# Side-chain substitutions in a minibinder against the ribosomal silencing factor RsfS

RsfS is a bacterial protein that binds the large ribosomal subunit and hinders its association with the small subunit. The site considered here spans a β-sheet face and the adjoining helices and loops.

Target sequence: MTSLEKSHLIREYADDMKALDIETLDIREKTSMADFFVICTGTSDVHVKAICEKVAEKLREHGIKPYRQTERTGDGGGWVLFDYGDVVFHVMQEEKRQFYDLESFWESLPKDPNLSLQESAPTEPVDAS

Starting binder, 63 residues: SEKEKILEEYLEEIKSYGDPLLTEFAEFMSEWLEGKTLKEVRDMVEKMSKYLEAKRLEKLAQQ

Modelled complex:
Amino acid sequence: MTSLEKSHLIREYADDMKALDIETLDIREKTSMADFFVICTGTSDVHVKAICEKVAEKLREHGIKPYRQTERTGDGGGWVLFDYGDVVFHVMQEEKRQFYDLESFWESLPKDPNLSLQESAPTEPVDAS
Amino acid sequence: SEKEKILEEYLEEIKSYGDPLLTEFAEFMSEWLEGKTLKEVRDMVEKMSKYLEAKRLEKLAQQ
């Protein structure tokens, strides 16, 4: 399954659980660590957990398991991260999502010329030195 | 290891700001970075440090 197809499945299952503000960030030209971040909002700790459980269950039916799961629960709301390798899935409550603003972080980064699919002009030295 | 040293120095820098939300961000993302290569970690820590410093300064400027 491609990373794009995986991101689409995550969006579909998160939407089925009524996750809010589902965004997909294409970071393939920003870092080698992943292709996509999928970010969504849960309205409560219970809702965050329900979204996470549904998405994980459905991806497991496709034979897809996360390499790593990280979570924080505390004052101000929950944040859960699933690292599926080429796709990273975040579920956050709104206060933390707005404060950390991962969308702006990734948008602010320059494209990495070593990761760009655009052809870099091969600037071989033109002199014979 | 060199990766662990880089992550420790990054976390110490962000914790010195004294902002629990910035500290939580740094700790949370460091766990994701533990599974990545040294080159990836070195590059991303630099970018995340700049971002968190900018957020700190922006927050101070709103006062």

Binder helix 2 lies across the sheet, which presents hydrophobic target residues F37, W79 and L81 alongside R68 and R72. Binder helix 3 runs from target M33 past F105 to F99. All structures and changes in binding described here come from computation, not experiment. Each step modifies the parent, the best design so far, and every substitution is in the binder.

## Step 1: E40W and K47E

In binder helix 3, E40 hydrogen-bonds to target S32 and touches M33, while binder K47 rests against target F105 and L109. Once E40W and K47E are introduced, the design becomes a weaker binder in the prediction. W40 contacts target T31 and M33 without the hydrogen bond, and E47 shifts to target L109 and P110. The lost polar contact may contribute, although this step does not separate the substitutions. Neither is kept.

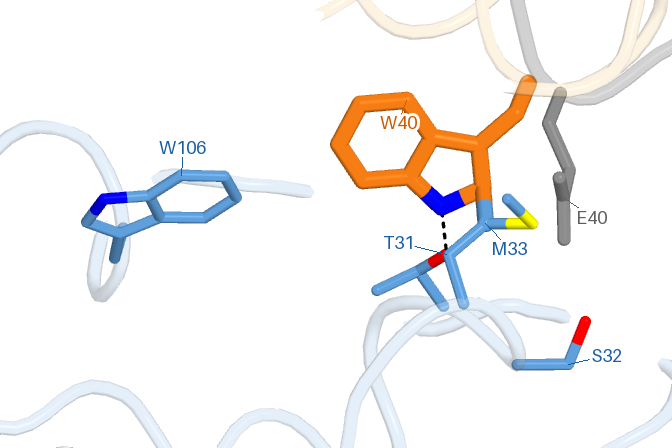
E40W is shown with the old side chain in gray, the new one in orange, and target T31, S32, M33 and W106 in blue. These views use one predicted model apiece and draw its polar contacts as dashes; some don't hold up in repeat predictions, and the text doesn't count them.

## Step 2: L22D

Binder L22, in helix 2, lies against target F99. The L22D substitution reduces predicted affinity, and the parent stands. The aspartate cannot be placed reliably, so its contacts are unknown. A short, charged side chain is plausibly a poor partner for the nonpolar ring.

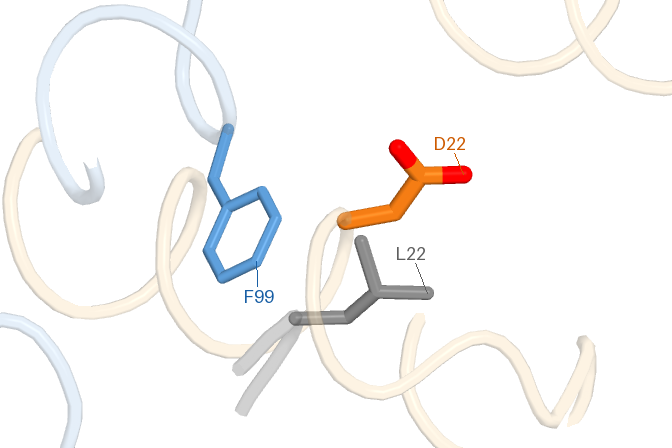
L22D is shown beside target F99.

## Step 3: K55Y

Binder K55, in helix 3, hydrogen-bonds to the backbone of target F99. K55Y is predicted to weaken affinity greatly and is discarded. The position of the tyrosine is uncertain. One possibility is that a rigid ring cannot reach the backbone as the flexible lysine does.

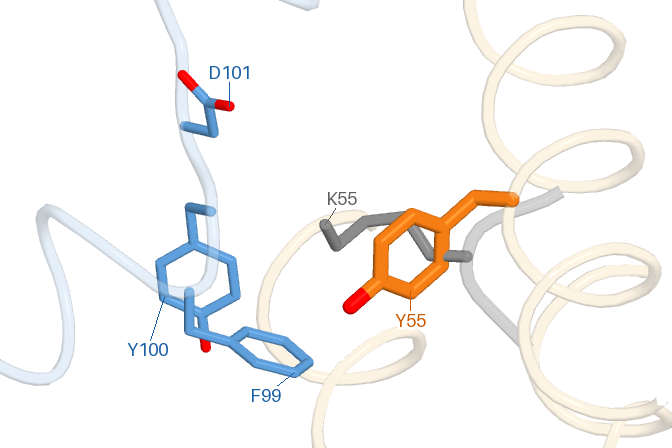
K55Y is shown with target F99, Y100 and D101.

## Step 4: L21M and L22K

Both binder leucines, in helix 2, touch target F99, and L21 also forms a backbone hydrogen bond to target Y100. The L21M/L22K variant's affinity is estimated to be lower than the parent's. M21 still meets target F99 but loses the hydrogen bond, and K22 finds no stable partner. Reduced nonpolar cover of the ring is a likely cost, though contacts also shift elsewhere. Both leucines stay.

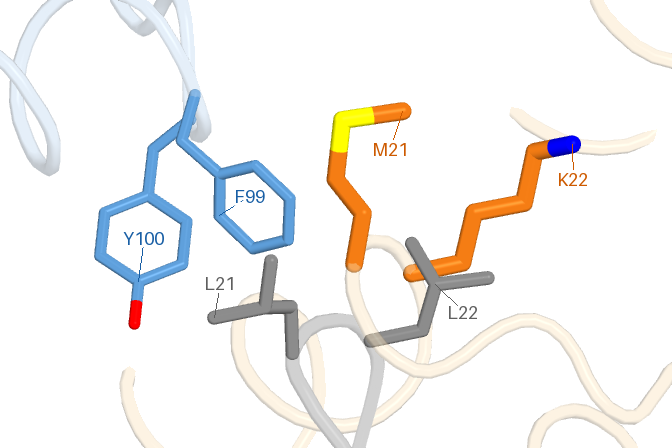
L21M and L22K are shown with target F99 and Y100.

## Step 5: F28D and E40D

Binder F28, in helix 2, spreads over target T70, E71, R72, W79, V80 and L81, while binder E40 engages target S32 and M33. When F28D and E40D are introduced into the parent, predicted binding holds steady. D40 preserves the glutamate's contacts. D28 touches target T70 and W79 and forms a salt bridge with R72, while binder E31 loses its own bridge to that arginine. Gains and losses may cancel, and the large ring appears dispensable. The parent is unchanged.

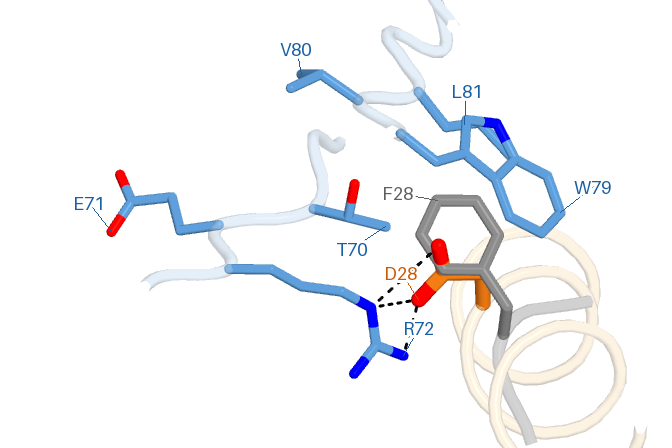
F28D is shown over target T70, R72, W79, L81 and their neighbors.

## Step 6: L21P

Binder L21 contacts target F99 and hydrogen-bonds through its backbone to target Y100. Once L21P is introduced, the design is expected to be a weaker binder, so leucine stays. Proline keeps the contact with target F99 but, like methionine, loses the hydrogen bond. Leucine may position this part of the backbone better than either.

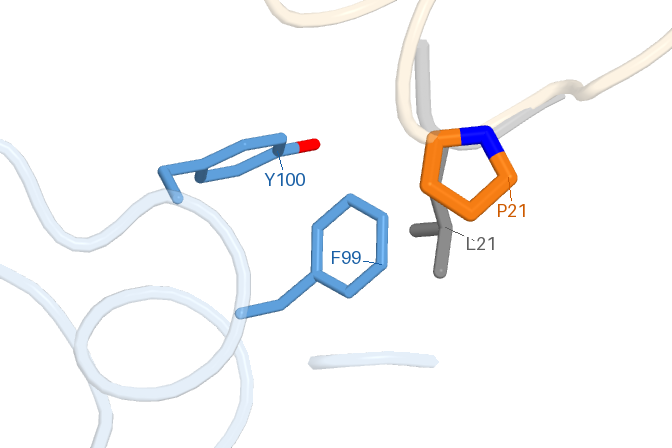
L21P is shown with target F99 and Y100.

## Step 7: L22F and E53K

Binder L22 touches target F99, whereas binder E53, in helix 3, has no persistent target contact. Together, the L22F and E53K substitutions enhance predicted affinity, and this variant becomes the parent. F22 lies against target F99, and K53 still has no lasting partner. Pairing of the aromatic rings could help, as could the change in charge, but the contacts do not establish which substitution is responsible.

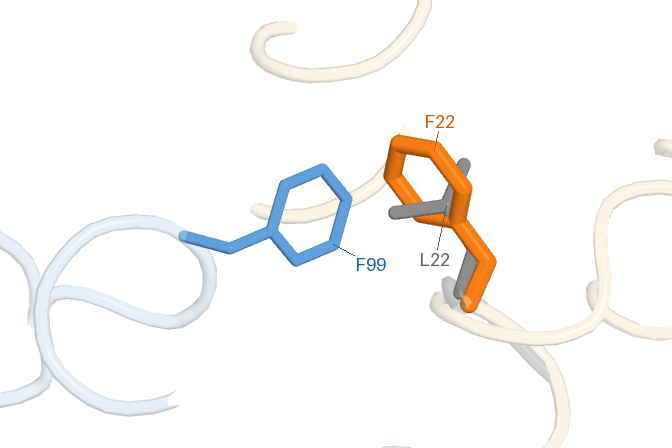
L22F is shown beside target F99.

## Step 8: L21K and E24K

Binder L21 engages target F99 and Y100. One turn along helix 2, binder E24 forms a salt bridge with target K96, hydrogen-bonds to Y100 and touches R72. L21K with E24K weakens computed affinity and is discarded. K21 contacts target F99 and bonds to its backbone, K24 touches only target Y100, and binder F22 loses its target contact. Reversing the charge between two basic target residues is probably unfavorable, though replacing the leucine may also contribute.

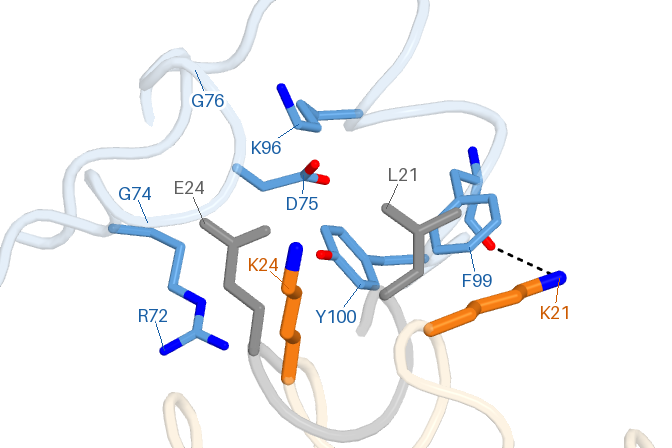
L21K and E24K are shown with target residues including R72, D75, K96, F99 and Y100.

## Step 9: K47Y

Binder K47 lies against target F105 and L109. The K47Y variant's affinity is estimated to be close to that of the parent, which is retained. Tyrosine keeps both contacts, reaches target S108 and hydrogen-bonds to the backbone of target F105 and L109. These additions bring no evident benefit, perhaps because the new bonds merely replace bonds to water.

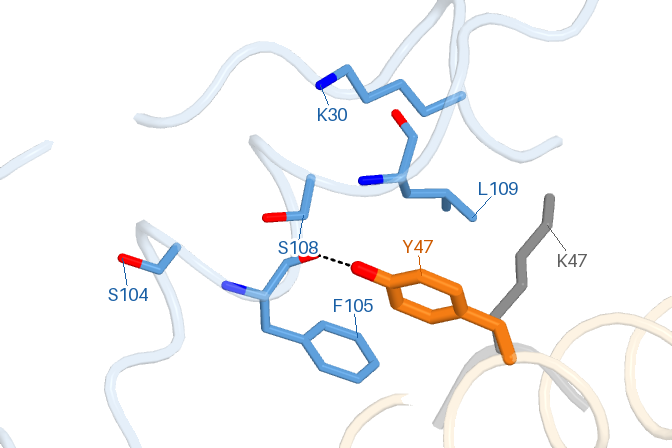
K47Y is shown with target K30, S104, F105, S108 and L109.

## Step 10: F28V

Binder F28 covers the target sheet from T70 to R72 and from W79 to L81. When F28V is introduced into the parent, predicted binding improves greatly. V28 has a smaller footprint, on target T70, W79 and L81. Elsewhere, binder L21 gains packing against target K96 and Y100 and binder E24 reaches target W79, although binder E24 and W32 each give up a hydrogen bond. A compact, nonpolar side chain may let helix 2 settle better than phenylalanine does, without the cost of burying an aspartate. The new parent carries L22F, F28V and E53K.

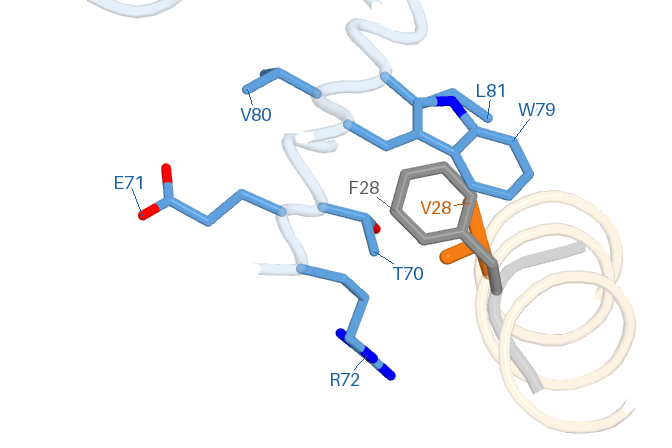
F28V is shown over target T70, R72, W79, L81 and their neighbors.

## Step 11: F22I

Binder F22 rests on target F99. Once F22I is introduced, the design is predicted to bind neither more tightly nor more weakly, and phenylalanine stays. Isoleucine maintains the contact, suggesting that in this parent a hydrophobic side chain suffices without being aromatic.

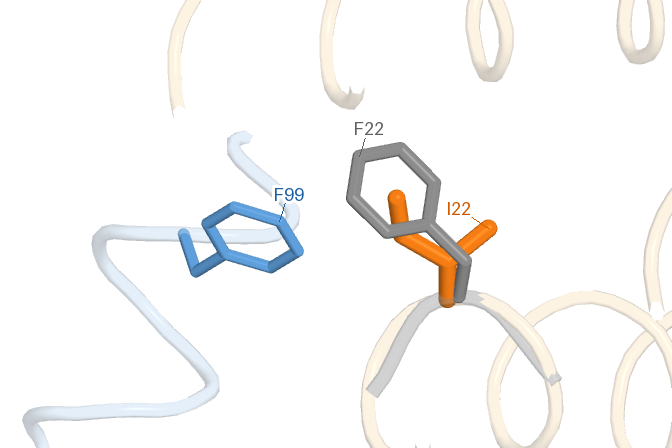
F22I is shown beside target F99.

## Step 12: F22D and K47A

Binder F22 contacts target F99, and binder K47 contacts target F105 and L109. The F22D and K47A substitutions sharply reduce predicted affinity and are discarded. Both new residues keep the same partners, so the contacts alone do not explain the drop. The earlier L22D result points to the aspartate, but shortening residue 47 may add to the loss.

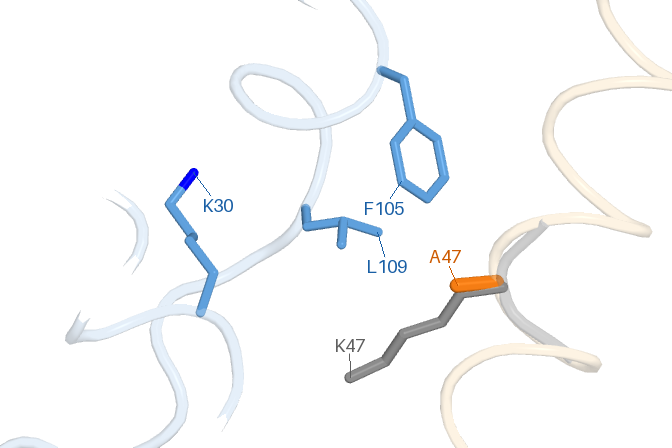
K47A is shown with target K30, F105 and L109.

## Step 13: M29S and E31H

In binder helix 2, M29 touches target F37 and W79, while E31 hydrogen-bonds to target R68 and T70 and forms a salt bridge with R72. M29S with E31H leaves modelled affinity about as it is, and the parent stands. S29 has no consistent target contact. H31 loses the salt bridge and the bond to target T70, but keeps its backbone bond to target R68 and adds a bond to the backbone of target Q69. Either the lost interactions matter little or the new ones compensate.

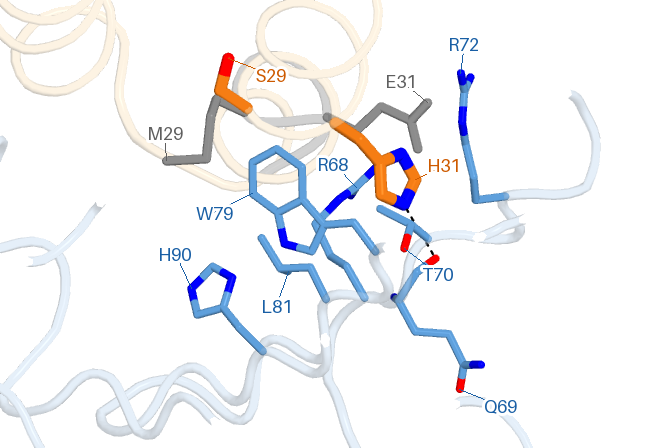
M29S and E31H are shown with target residues including R68, Q69, T70, R72 and W79.

## Step 14: M44Q

Binder M44, in helix 3, sits among target M33, F105 and W106. The M44Q variant's affinity is estimated to be lower than the parent's, so methionine stays. Glutamine touches only target M33. Although similar in length to methionine, it ends in a polar amide that probably suits the aromatic rings poorly.

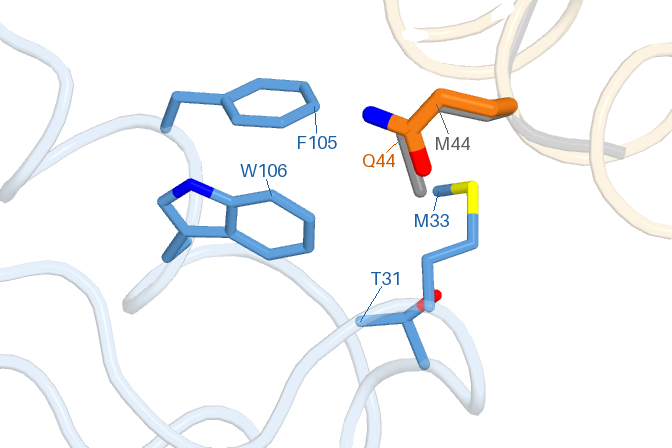
M44Q is shown with target T31, M33, F105 and W106.

## Step 15: K47E

Binder K47, which touches target F105 and L109, now has its charge reversed alone. When K47E is introduced into the parent, computed binding holds steady, and lysine is retained. Glutamate keeps both contacts, so the charge here seems unimportant. This suggests that E40W drives the decline in step 1, although the parent there is different.

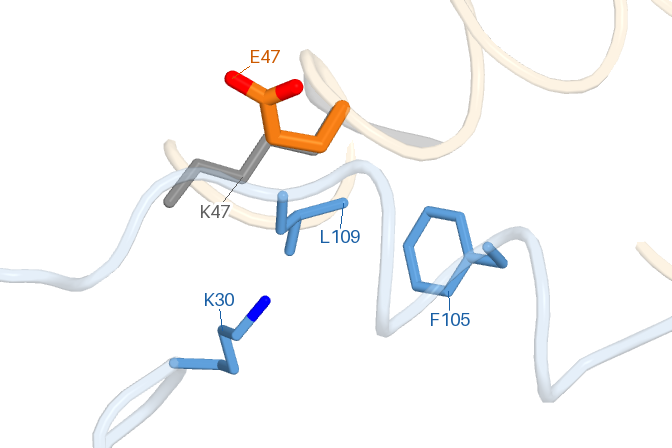
K47E is shown with target K30, F105 and L109.

## Step 16: E27W and K36W

Binder E27, in helix 2, forms a salt bridge with target R72. Binder K36, in the following loop, pairs with target D83, touches target M33 and bonds to its backbone. Once E27W and K36W are introduced, the design becomes a much weaker binder in the prediction. W27 contacts target T70 and W36 contacts target M33, but both salt bridges and the hydrogen bond disappear. Added bulk apparently cannot replace these polar interactions, though each substitution's share is unresolved. Neither is kept.

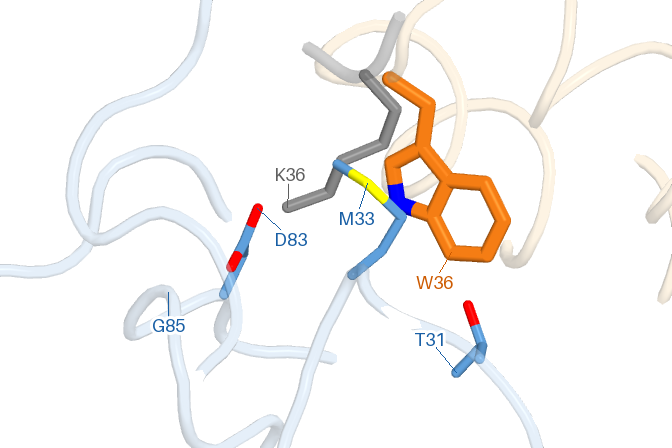
K36W is shown with target T31, M33, D83 and G85.

## Step 17: M44E

Binder M44 spans target M33, F105 and W106. The M44E substitution reduces predicted affinity and is discarded. Like glutamine, glutamate keeps only the contact with target M33, supporting the inference that this aromatic patch favors a nonpolar partner.

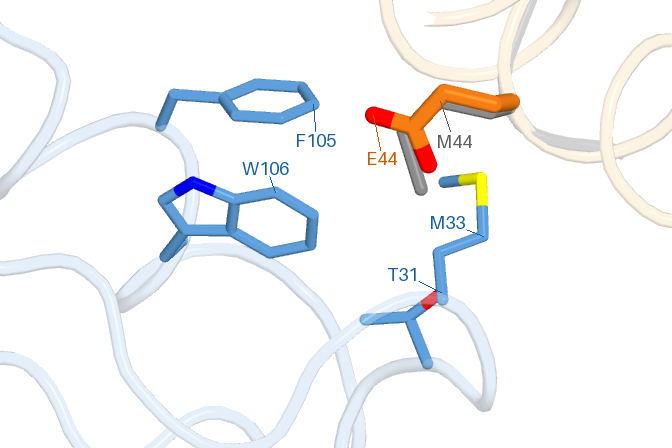
M44E is shown with target T31, M33, F105 and W106.

## Step 18: E40Y and K55H

In binder helix 3, E40 bonds to target S32 and touches M33, while K55 lies against target F99 and bonds to its backbone. E40Y with K55H is predicted to weaken affinity greatly, and the parent stands. Both replacements preserve those interactions, so the contacts offer no clear explanation. Rings may fit poorly at either position, which would agree with the earlier E40W and K55Y variants.

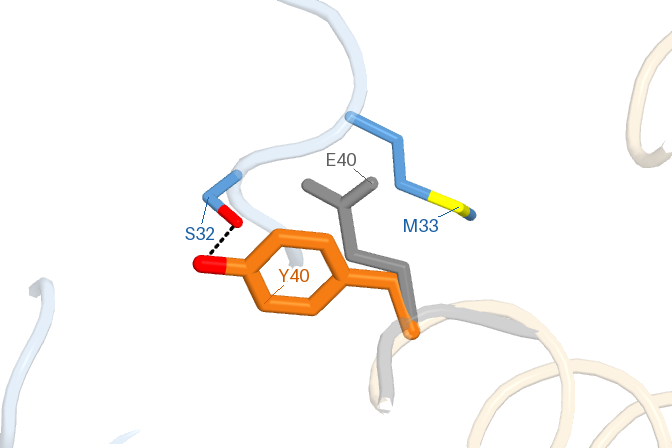
E40Y is shown with target S32 and M33.

## Final design

The best design is the step 10 variant, carrying L22F, F28V and E53K. Its predicted binding is far better than that of the starting design, and its interface is modelled with confidence.

Final sequence: SEKEKILEEYLEEIKSYGDPLFTEFAEVMSEWLEGKTLKEVRDMVEKMSKYLKAKRLEKLAQQ

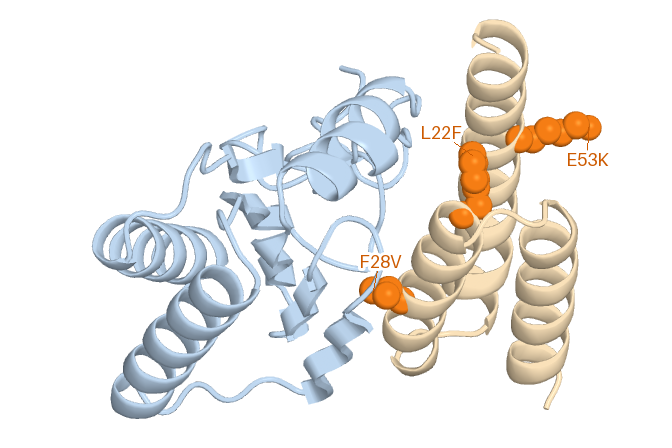
The final complex is shown with the target in pale blue, the binder in pale orange, and the side chains changed by L22F, F28V and E53K as orange spheres.

## What RsfS wants from a binder

The predictions favor a compact, nonpolar side chain at binder position 28, facing target T70, W79 and L81. Valine outperforms phenylalanine there despite touching less of the sheet. Around target F99, they favor leucine at binder position 21, a hydrophobic residue such as phenylalanine or isoleucine at 22, and lysine at 55. Against target F105 and W106, methionine at binder position 44 is preferred to polar residues of similar length. Binder F25, W32, M48 and Y51 also line the modelled interface, but their preferences are untested.

Around this core, the favored design pairs binder E24 with target K96, binder E27 with target R72, binder K36 with target D83, and binder E40 with target S32. Support for these pairings is less direct because it comes from double substitutions. Binder position 47 accepts lysine, tyrosine or glutamate, and positions 29 and 31 tolerate serine and histidine together.

The predictions argue against charge at binder position 22, proline at 21, polar residues at 44 and tyrosine at 55. More tentatively, they disfavor reversing the charge at 24 or replacing the polar residues at 27, 36 and 40 with large aromatic rings.